Tuning a minibinder against CutA

The target is the divalent-cation tolerance protein CutA from Flexivirga, modelled with this sequence: MPAIVEHVVKSRLAAAGHMAHIESTYWWDGQLEHQPEVRATFNTTPAMFDAIQAEVTRLHPYETPSIVAVPLHGASEQYVHWLTDEIRR

The starting design is a 67-residue minibinder: SNSFFGSDDDGLAQLQFYASAEDFDDPDAQRAVATLIDARAAGFPDETIDAIRDSWREAREKRKEKQ

Backbone model:
């Protein structure tokens, strides 16, 4: 996972990547699961969704990871400028 | 000032991916990822990278069956 996050950012598909250890509770195959997980979060644009999904899916050695896209309602102007500049390099 | 985005393509997004903590800490998984990244840097086609990844997935499943 850390190498995948580094690769995505180095490839200019996202301006940043973050990892957090989380505790997850969810229904799976009729059972209520309680699992420790790691969530990787990429700050990017909707245009990069397909490229990031393909790269993560290709490089993930043990399962196809779930992906969720969260549109940002807004951001400071300096943050927008920084993010878009980094993914254009 | 701040920018506010509608539902169009000029906005920003966060993409979130989830993995088990067990697999995150697995040294074999970490080595497999490094191998796939090296193969991609060496210019191997996508189909070859997918085949290598699938080989790692199969080998991991076999180790779990023999425990």
């Amino acid at each position: 996972m850390p190498a995948i996050v580094e690769h995505v950012v180095k490839s200019r598909l996202a301006a940043a990547g973050h990892m957090a250890h989380i505790e997850s509770t969810y229904w799976w195959d009729g059972q209520l699961e309680h699992q420790p997980e790691v969530r990787a979060t990429f700050n990017t644009t909707p245009a990069m969704f397909d490229a990031i999904q393909a790269e993560v899916t290709r490089l993930h050695p043990y399962e196809t990871p779930s992906i969720v896209a969260v549109p940002l309602h807004g951001a400071s102007e300096q943050y927008v400028h920084w993010l878009t500049d980094e993914i254009r390099r | 000032s701040n920018s506010f985005f509608g539902s169009d393509d000029d906005g920003l997004a966060q993409l979130q991916f989830y993995a088990s903590a067990e697999d995150f800490d697995d040294p074999d998984a970490q080595r497999a990822v490094a191998t796939l990244i090296d193969a991609r840097a060496a210019g191997f086609p996508d189909e070859t990278i997918d085949a290598i990844r699938d080989s790692w997935r199969e080998a991991r499943e076999k180790r779990k069956e023999k425990q």

At the site, a binder strand makes backbone hydrogen bonds with two target strands, around Phe42 and Val68, and sets side chains against a hydrophobic patch that includes the target's Phe49, Ile52 and Ile67. The binder's helices cover the target's N-terminus and its stretch from Glu55 to Glu63. All structures and outcomes here are computed predictions, not laboratory measurements. Each variant is made from the running best, initially the starting design, and compared with it.

What happens with histidine in place of the binder's Phe4 and isoleucine in place of Ser20? Phe4, in the opening loop, has no steady contact, while Ser20, on the strand, grazes the target's Pro36, Glu37 and Glu63.

Result: Predicted binding is about the same, and neither mutation is kept. His4 finds no lasting partner and Ile20 only skims the surface, which may be why they matter so little.

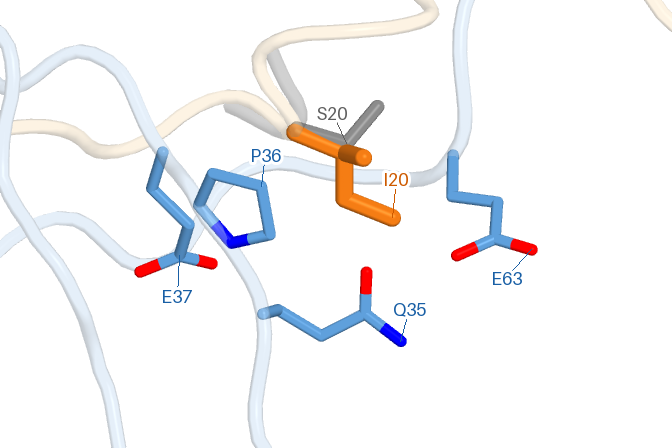
Isoleucine in place of Ser20, with the old side chain gray, the new one orange, and the target's Gln35, Pro36, Glu37 and Glu63 blue. Dashes in these pictures mark polar contacts in a single prediction; the text follows the consensus of the predictions, so the two can differ.

How does the strand respond to glutamine in place of Phe17 and alanine in place of the lightly engaged Ser20? Phe17 nestles among the target's Phe42, Ile52, Val56, Pro65 and Ile67.

Result: The pair is predicted to weaken binding greatly and is dropped. The model cannot place this binder reliably, so its contacts are unknown. One plausible cause is the cost of burying a polar amide among hydrophobic side chains.

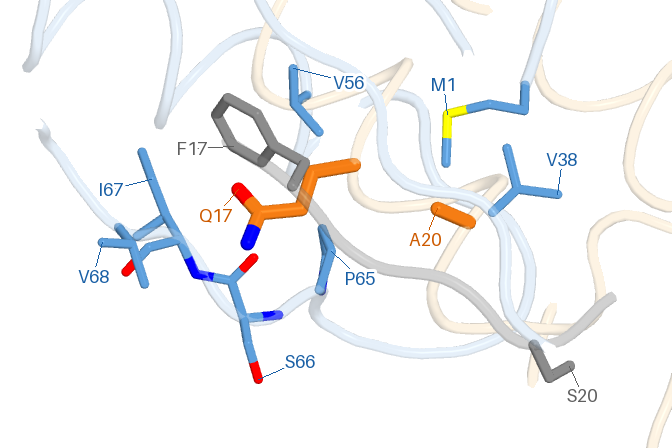
Glutamine in place of Phe17 and alanine in place of Ser20, overlaid on the earlier pose near the target's Val56, Pro65 and Ile67.

What about serine in place of Ala32, in the binder's second helix, and tyrosine in place of Arg53, in its third? Ala32 touches the target's Pro61. Arg53 hydrogen-bonds to the target backbone at Thr57 and leans on Arg58 and His60.

Result: This variant is less likely to bind, by the model, and is set aside. Ser32 loses its contact, while Tyr53 lies along the target from Arg58 to Pro61 and bonds to the His60 backbone. That broader contact may not make up for losing arginine's charge or alanine's packing.

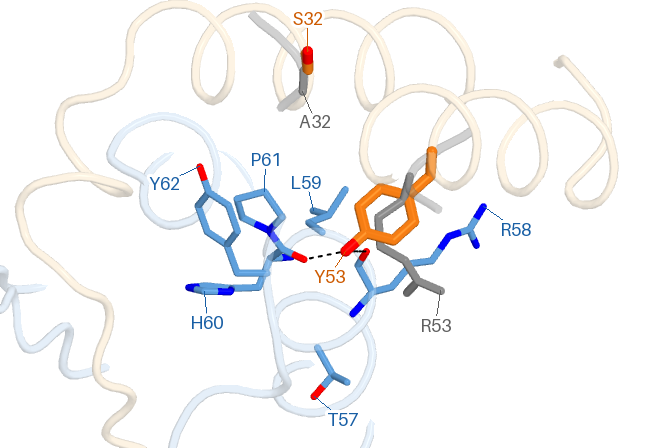
Tyrosine in place of Arg53 and serine in place of Ala32, beside target residues Thr57 to Tyr62.

What follows from alanine in place of the binder's Phe17 and tyrosine in place of Phe24? Phe17 occupies the hydrophobic patch, and Phe24, in the first helix, rests against the target's Met1, Pro2, Met19 and Val38.

Result: Expected affinity hardly changes, so the starting design stays. Ala17 gives up the ring's packing but retains the backbone bond to the target's Ala40. Tyr24 keeps the old partners and adds the target's His21. Position 17 seems to accept a small nonpolar residue more readily than a polar one, though a gain from Tyr24 could be masking a loss.

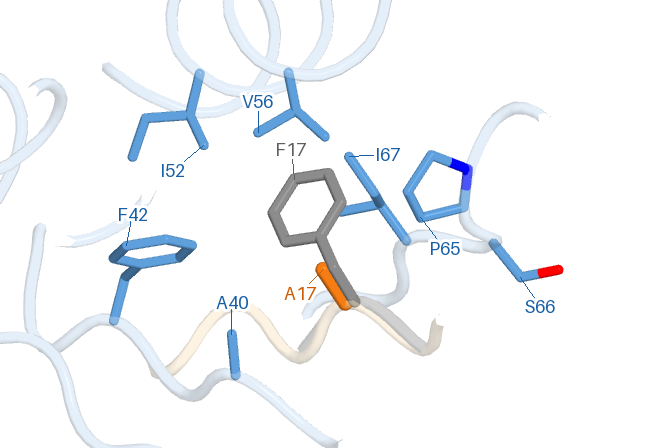
Alanine in place of Phe17, among the target's Phe42, Ile52, Val56, Pro65 and Ile67.

How does the binder fare with serine in place of Asp23 and glutamine in place of Lys66? Asp23, in the first helix, touches the target's Tyr62 and sits near its negatively charged Glu63. Lys66, near the binder's end, has no stable contact.

Result: The mutations are predicted to strengthen binding, and both enter the running best. Ser23 still touches Tyr62, and both it and the binder's Ser20 now hydrogen-bond to Glu63. Trading charge repulsion for hydrogen bonds is a reasonable explanation, since Gln66 finds no partner, but neither mutation is tested alone.

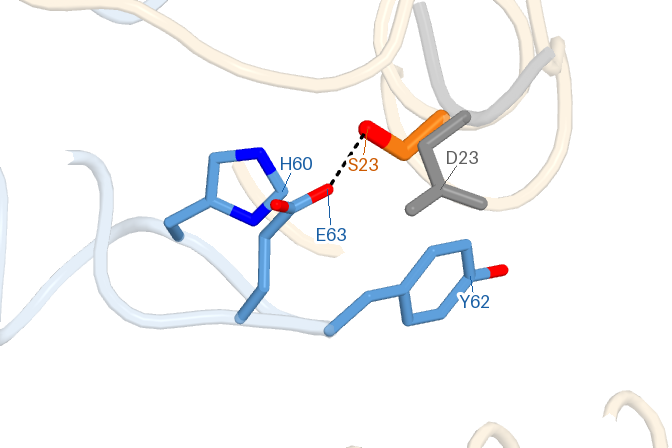
Serine in place of Asp23, near the target's His60, Tyr62 and Glu63.

What comes of methionine in place of the binder's Phe24 and phenylalanine in place of Asp28? Besides its ring contacts, Phe24 now has a backbone bond to the target's Met1. Asp28, in the second helix, just brushes the target's Tyr62.

Result: Affinity is expected to fall, and the variant is discarded. Met24 touches the target's Met1, Val38 and His60 but loses Pro2, Met19 and the backbone bond. Phe28 stays peripheral. A flexible chain probably fills the space at position 24 less well than a flat ring.

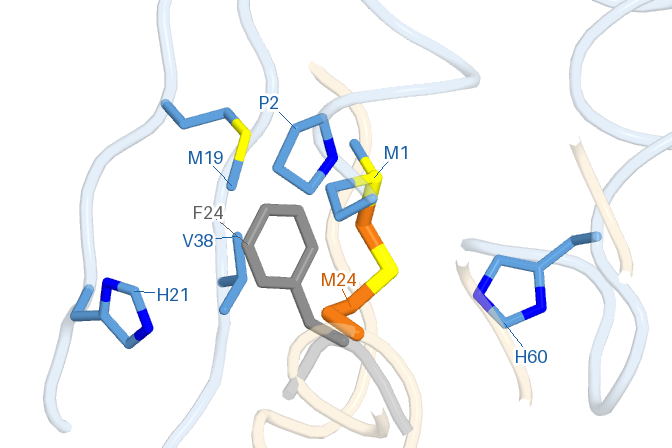
Methionine in place of Phe24, with the target's Met1, Pro2, Met19, Val38 and His60.

What if the binder has valine in place of Phe4 and histidine in place of Gln30? In the running best, Phe4 lies against the target's His73, and Gln30, in the second helix, grazes the target's first three residues.

Result: The model expects this to hurt binding, so neither is retained. His30 meets the target's Met1, but Val4 only skims Gly74 to Ser76, and the binder's loop loses backbone bonds to the target's His73 and Ala75. A looser loop might contribute, though the contacts do not settle the cause.

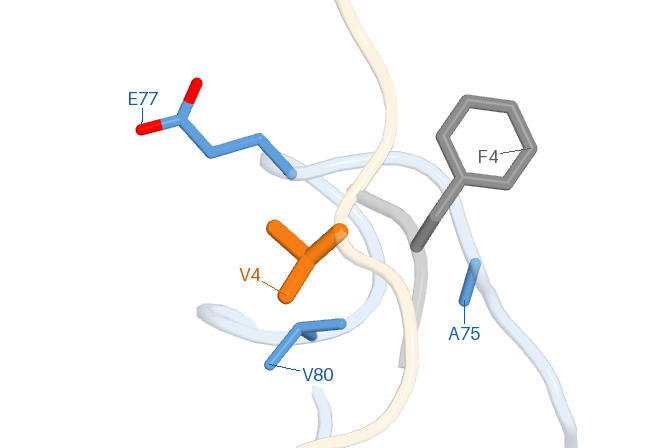
Valine in place of Phe4, with the old binder overlaid on the new pose near the target's Ala75, Glu77 and Val80.

How does the second helix take leucine in place of both Gln30 and Ala32? The former brushes the target's N-terminus, and the latter rests on its Pro61.

Result: Modelled binding holds about level, and the running best stands. Leu30 grazes the target's Pro2, and Leu32 preserves the nonpolar contact with Pro61. The same loop bonds disappear as in the previous variant, suggesting that they are not decisive.

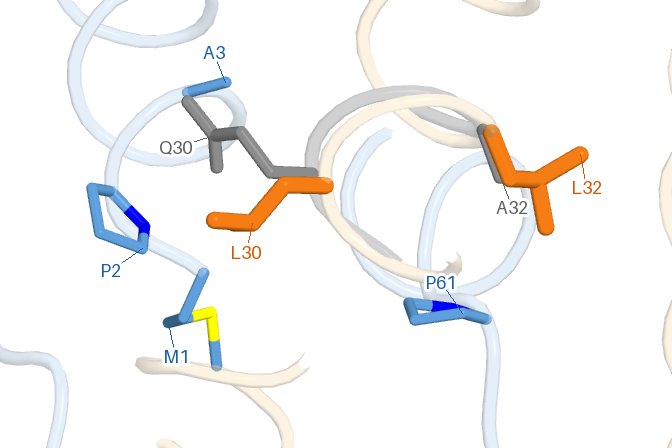
Leucine in place of Gln30 and Ala32, by the target's Met1, Pro2, Ala3 and Pro61.

What is the effect of serine in place of the binder's Tyr18 and isoleucine in place of Phe24? From the strand, Tyr18 covers the target's Ile22 and Arg39 and makes a backbone bond with Ser66. Phe24 sits among the target's Met1, Pro2, Met19 and Val38.

Result: Binding is predicted to weaken, and the pair is rejected. Ser18 hydrogen-bonds to the target's Glu37 and still touches Arg39, but loses Ile22 and Ser66. Ile24 reaches only Met1 and Val38. Removing two aromatic surfaces likely costs packing, in unknown shares.

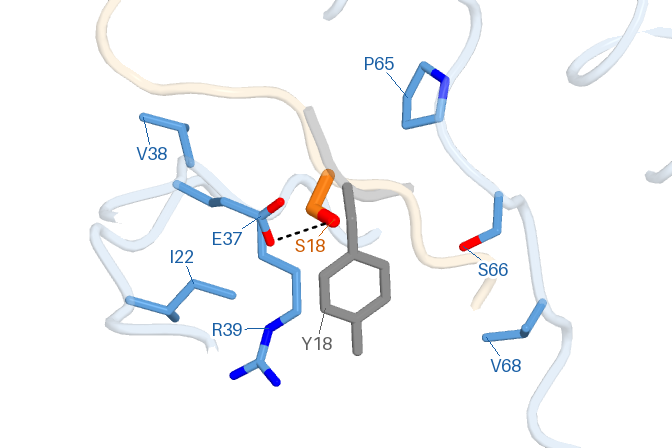
Serine in place of Tyr18, near the target's Ile22, Glu37, Arg39 and Ser66.

And in the third helix, what about glutamine in place of Arg53 and glutamate in place of Arg60? Arg53 bonds to the target backbone at Thr57 and Arg58, while Arg60 lies against the target's Tyr62.

Result: These mutations are expected to reduce affinity and go no further. Gln53 shifts to the target's His60 backbone and Pro61, and Glu60 stays on Tyr62. The binder's Ser20 and Ser23 lose their bonds to the target's Glu63. Arginine may suit this region because it offers positive charge near backbone carbonyls and an acidic side chain.

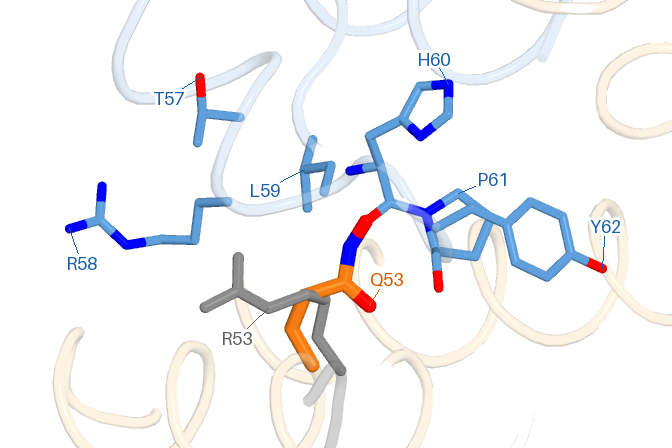
Glutamine in place of Arg53, alongside target residues Thr57 to Tyr62.

What happens with isoleucine in place of the binder's Leu15 and aspartate back in place of Ser23? Leu15, on the strand, contacts the target's Thr44, Phe49, Ile52 and Ala69, and Ser23 bonds to its Glu63.

Result: This variant is far more likely to bind, by the model, and becomes the running best. Ile15 keeps leucine's partners and also reaches the target's Ile67. Asp23 gives up the hydrogen bond and again faces a like charge, so Ile15 is the likelier source of the gain, though it is not isolated. Its beta-branched shape generally suits strands and may fit this patch more closely.

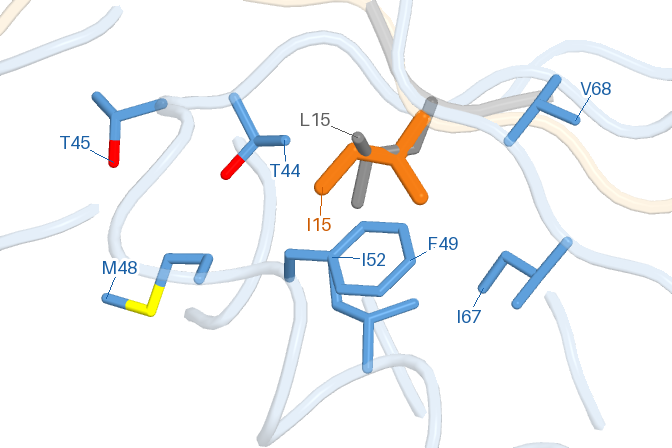
Isoleucine in place of Leu15, among the target's Thr44, Phe49, Ile52 and Ile67.

How does the binder respond to glutamine in place of Ala19 and lysine in place of Glu61? Ala19, on the strand, pairs its backbone with the target's Val38. Glu61, in the third helix, has no regular partner.

Result: Predicted affinity drops, and neither is carried forward. Gln19 keeps the pairing and adds a hydrogen bond to the target's His60, while Lys61 stays free. The binder's Gln30 and Arg57, however, lose bonds to the target backbone at Met1 and Glu63. The larger side chain at position 19 may disturb its surroundings.

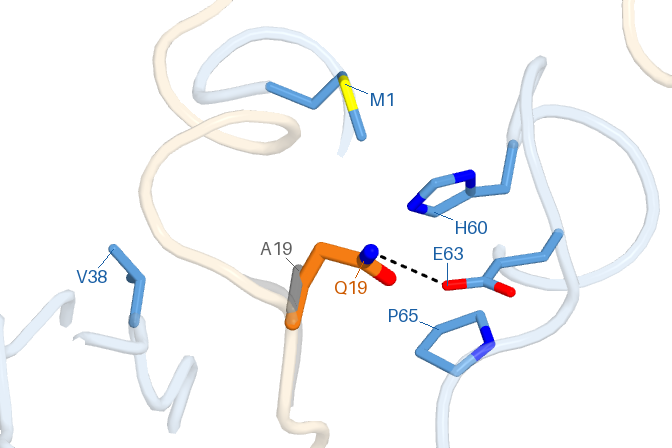
Glutamine in place of Ala19, with the target's Met1, Val38, His60 and Glu63.

What about isoleucine in place of the binder's Asp25 and glutamate in place of Lys64? Asp25, in the first helix, hydrogen-bonds to the target's His21, whereas Lys64, in the third, makes no lasting contact.

Result: The change is expected to hurt binding and is dropped. Neither new residue engages the target steadily. Isoleucine's side chain cannot hydrogen-bond, so the lost link to His21 is a plausible cause.

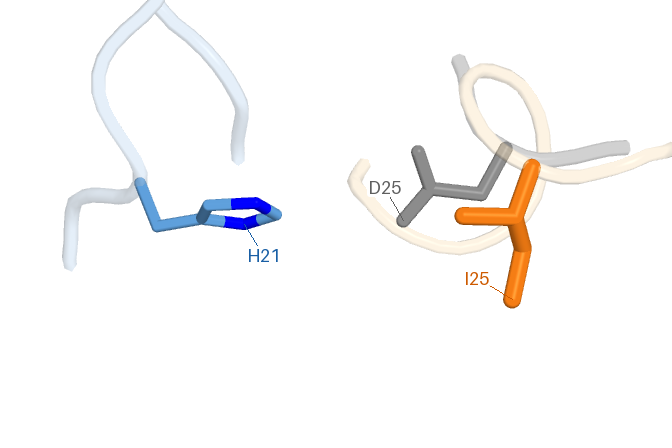
Isoleucine in place of Asp25, near the target's His21.

What follows from glycine in place of the binder's Asp10 and phenylalanine in place of Asp50? Asp10 is a loop residue without a steady partner. Asp50, in the third helix, forms a salt bridge with the target's Arg58.

Result: The model predicts much weaker binding, leaving the running best unchanged. Gly10 remains unengaged, and Phe50 leans on Arg58 but cannot balance its charge. The broken salt bridge is the main suspect, although glycine may also loosen the loop.

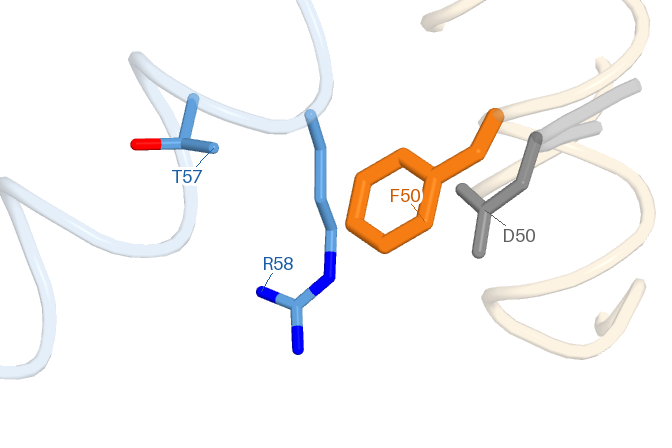
Phenylalanine in place of Asp50, beside the target's Thr57 and Arg58.

How does phenylalanine in place of the salt-bridging Asp50 fare alongside isoleucine in place of Thr35? Thr35, in the binder's second helix, has no consistent target contact.

Result: Expected affinity again falls sharply, and the variant is discarded. Ile35 finds no partner, and Phe50 rests on the target's Arg58. Both Phe50 variants also lose bonds from the first helix to the target's Met1 and His21. Two large losses with different companions point to the shared mutation.

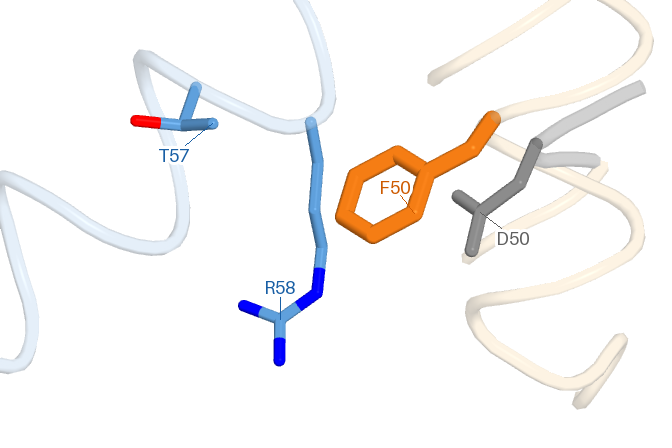
The target's Thr57 and Arg58, with phenylalanine in place of the binder's Asp50.

What if the binder carries histidine in place of Ala21 and phenylalanine in place of Leu36? Ala21, in the first helix, sits against the target's Pro36 and Glu37, and Leu36, in the second, touches its Leu59.

Result: The pair is predicted to weaken binding greatly and is not kept. The new histidine stays on Pro36 and bonds to the target's own His21, which loses its bond to the binder's Asp25. Phe36 touches the target's Leu59 and Pro61. Extra bulk may strain the fit, but the contacts do not clearly explain so large a loss.

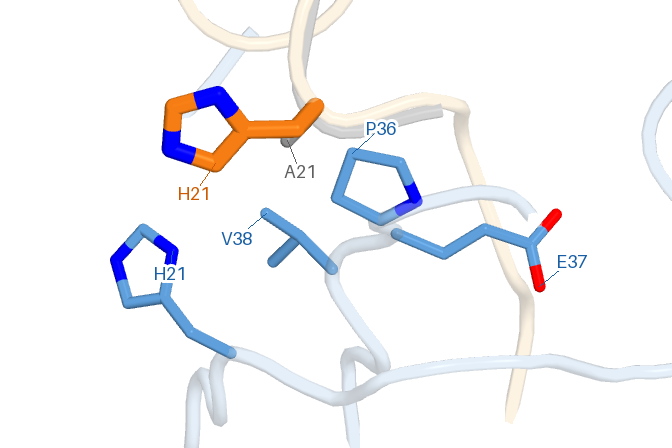
Histidine in place of the binder's Ala21, near the target's His21, Pro36, Glu37 and Val38.

The best design overall differs from the start by isoleucine in place of Leu15 and glutamine in place of Lys66. It is predicted to bind far better, with a confidently modelled interface.

Its sequence is: SNSFFGSDDDGLAQIQFYASAEDFDDPDAQRAVATLIDARAAGFPDETIDAIRDSWREAREKRKEQQ

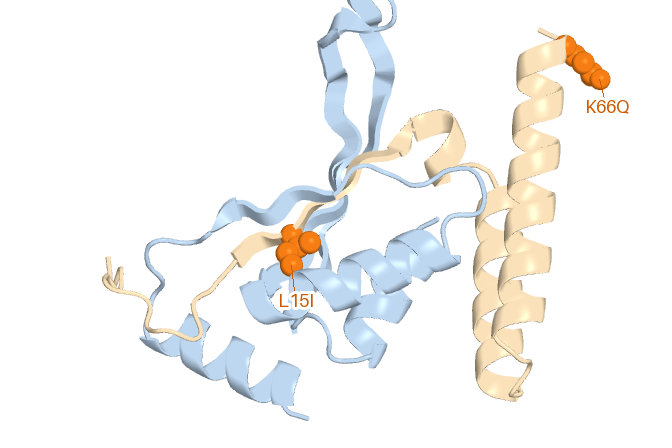
The final complex, with the target pale blue, the binder pale orange, and the binder's changed side chains, Ile15 and Gln66, as orange spheres.

Against CutA, the predictions favor a binder strand that pairs with the target backbone and presents nonpolar side chains to the hydrophobic patch: isoleucine at 15 and phenylalanine at 17, where alanine is tolerated alongside Tyr24. They also favor aromatic rings at binder positions 18 and 24, and small residues at 19 and 21. Around this core, they prefer aspartate at 50 for the target's Arg58, aspartate at 25 for its His21, and arginine at 53 for its backbone. The changes to avoid appear to be a polar residue at 17, a nonaromatic one at 24, extra bulk at 19 or at 21 and 36 together, and loss of the salt bridge at 50. Because the mutations come in pairs, each single-position preference remains an inference.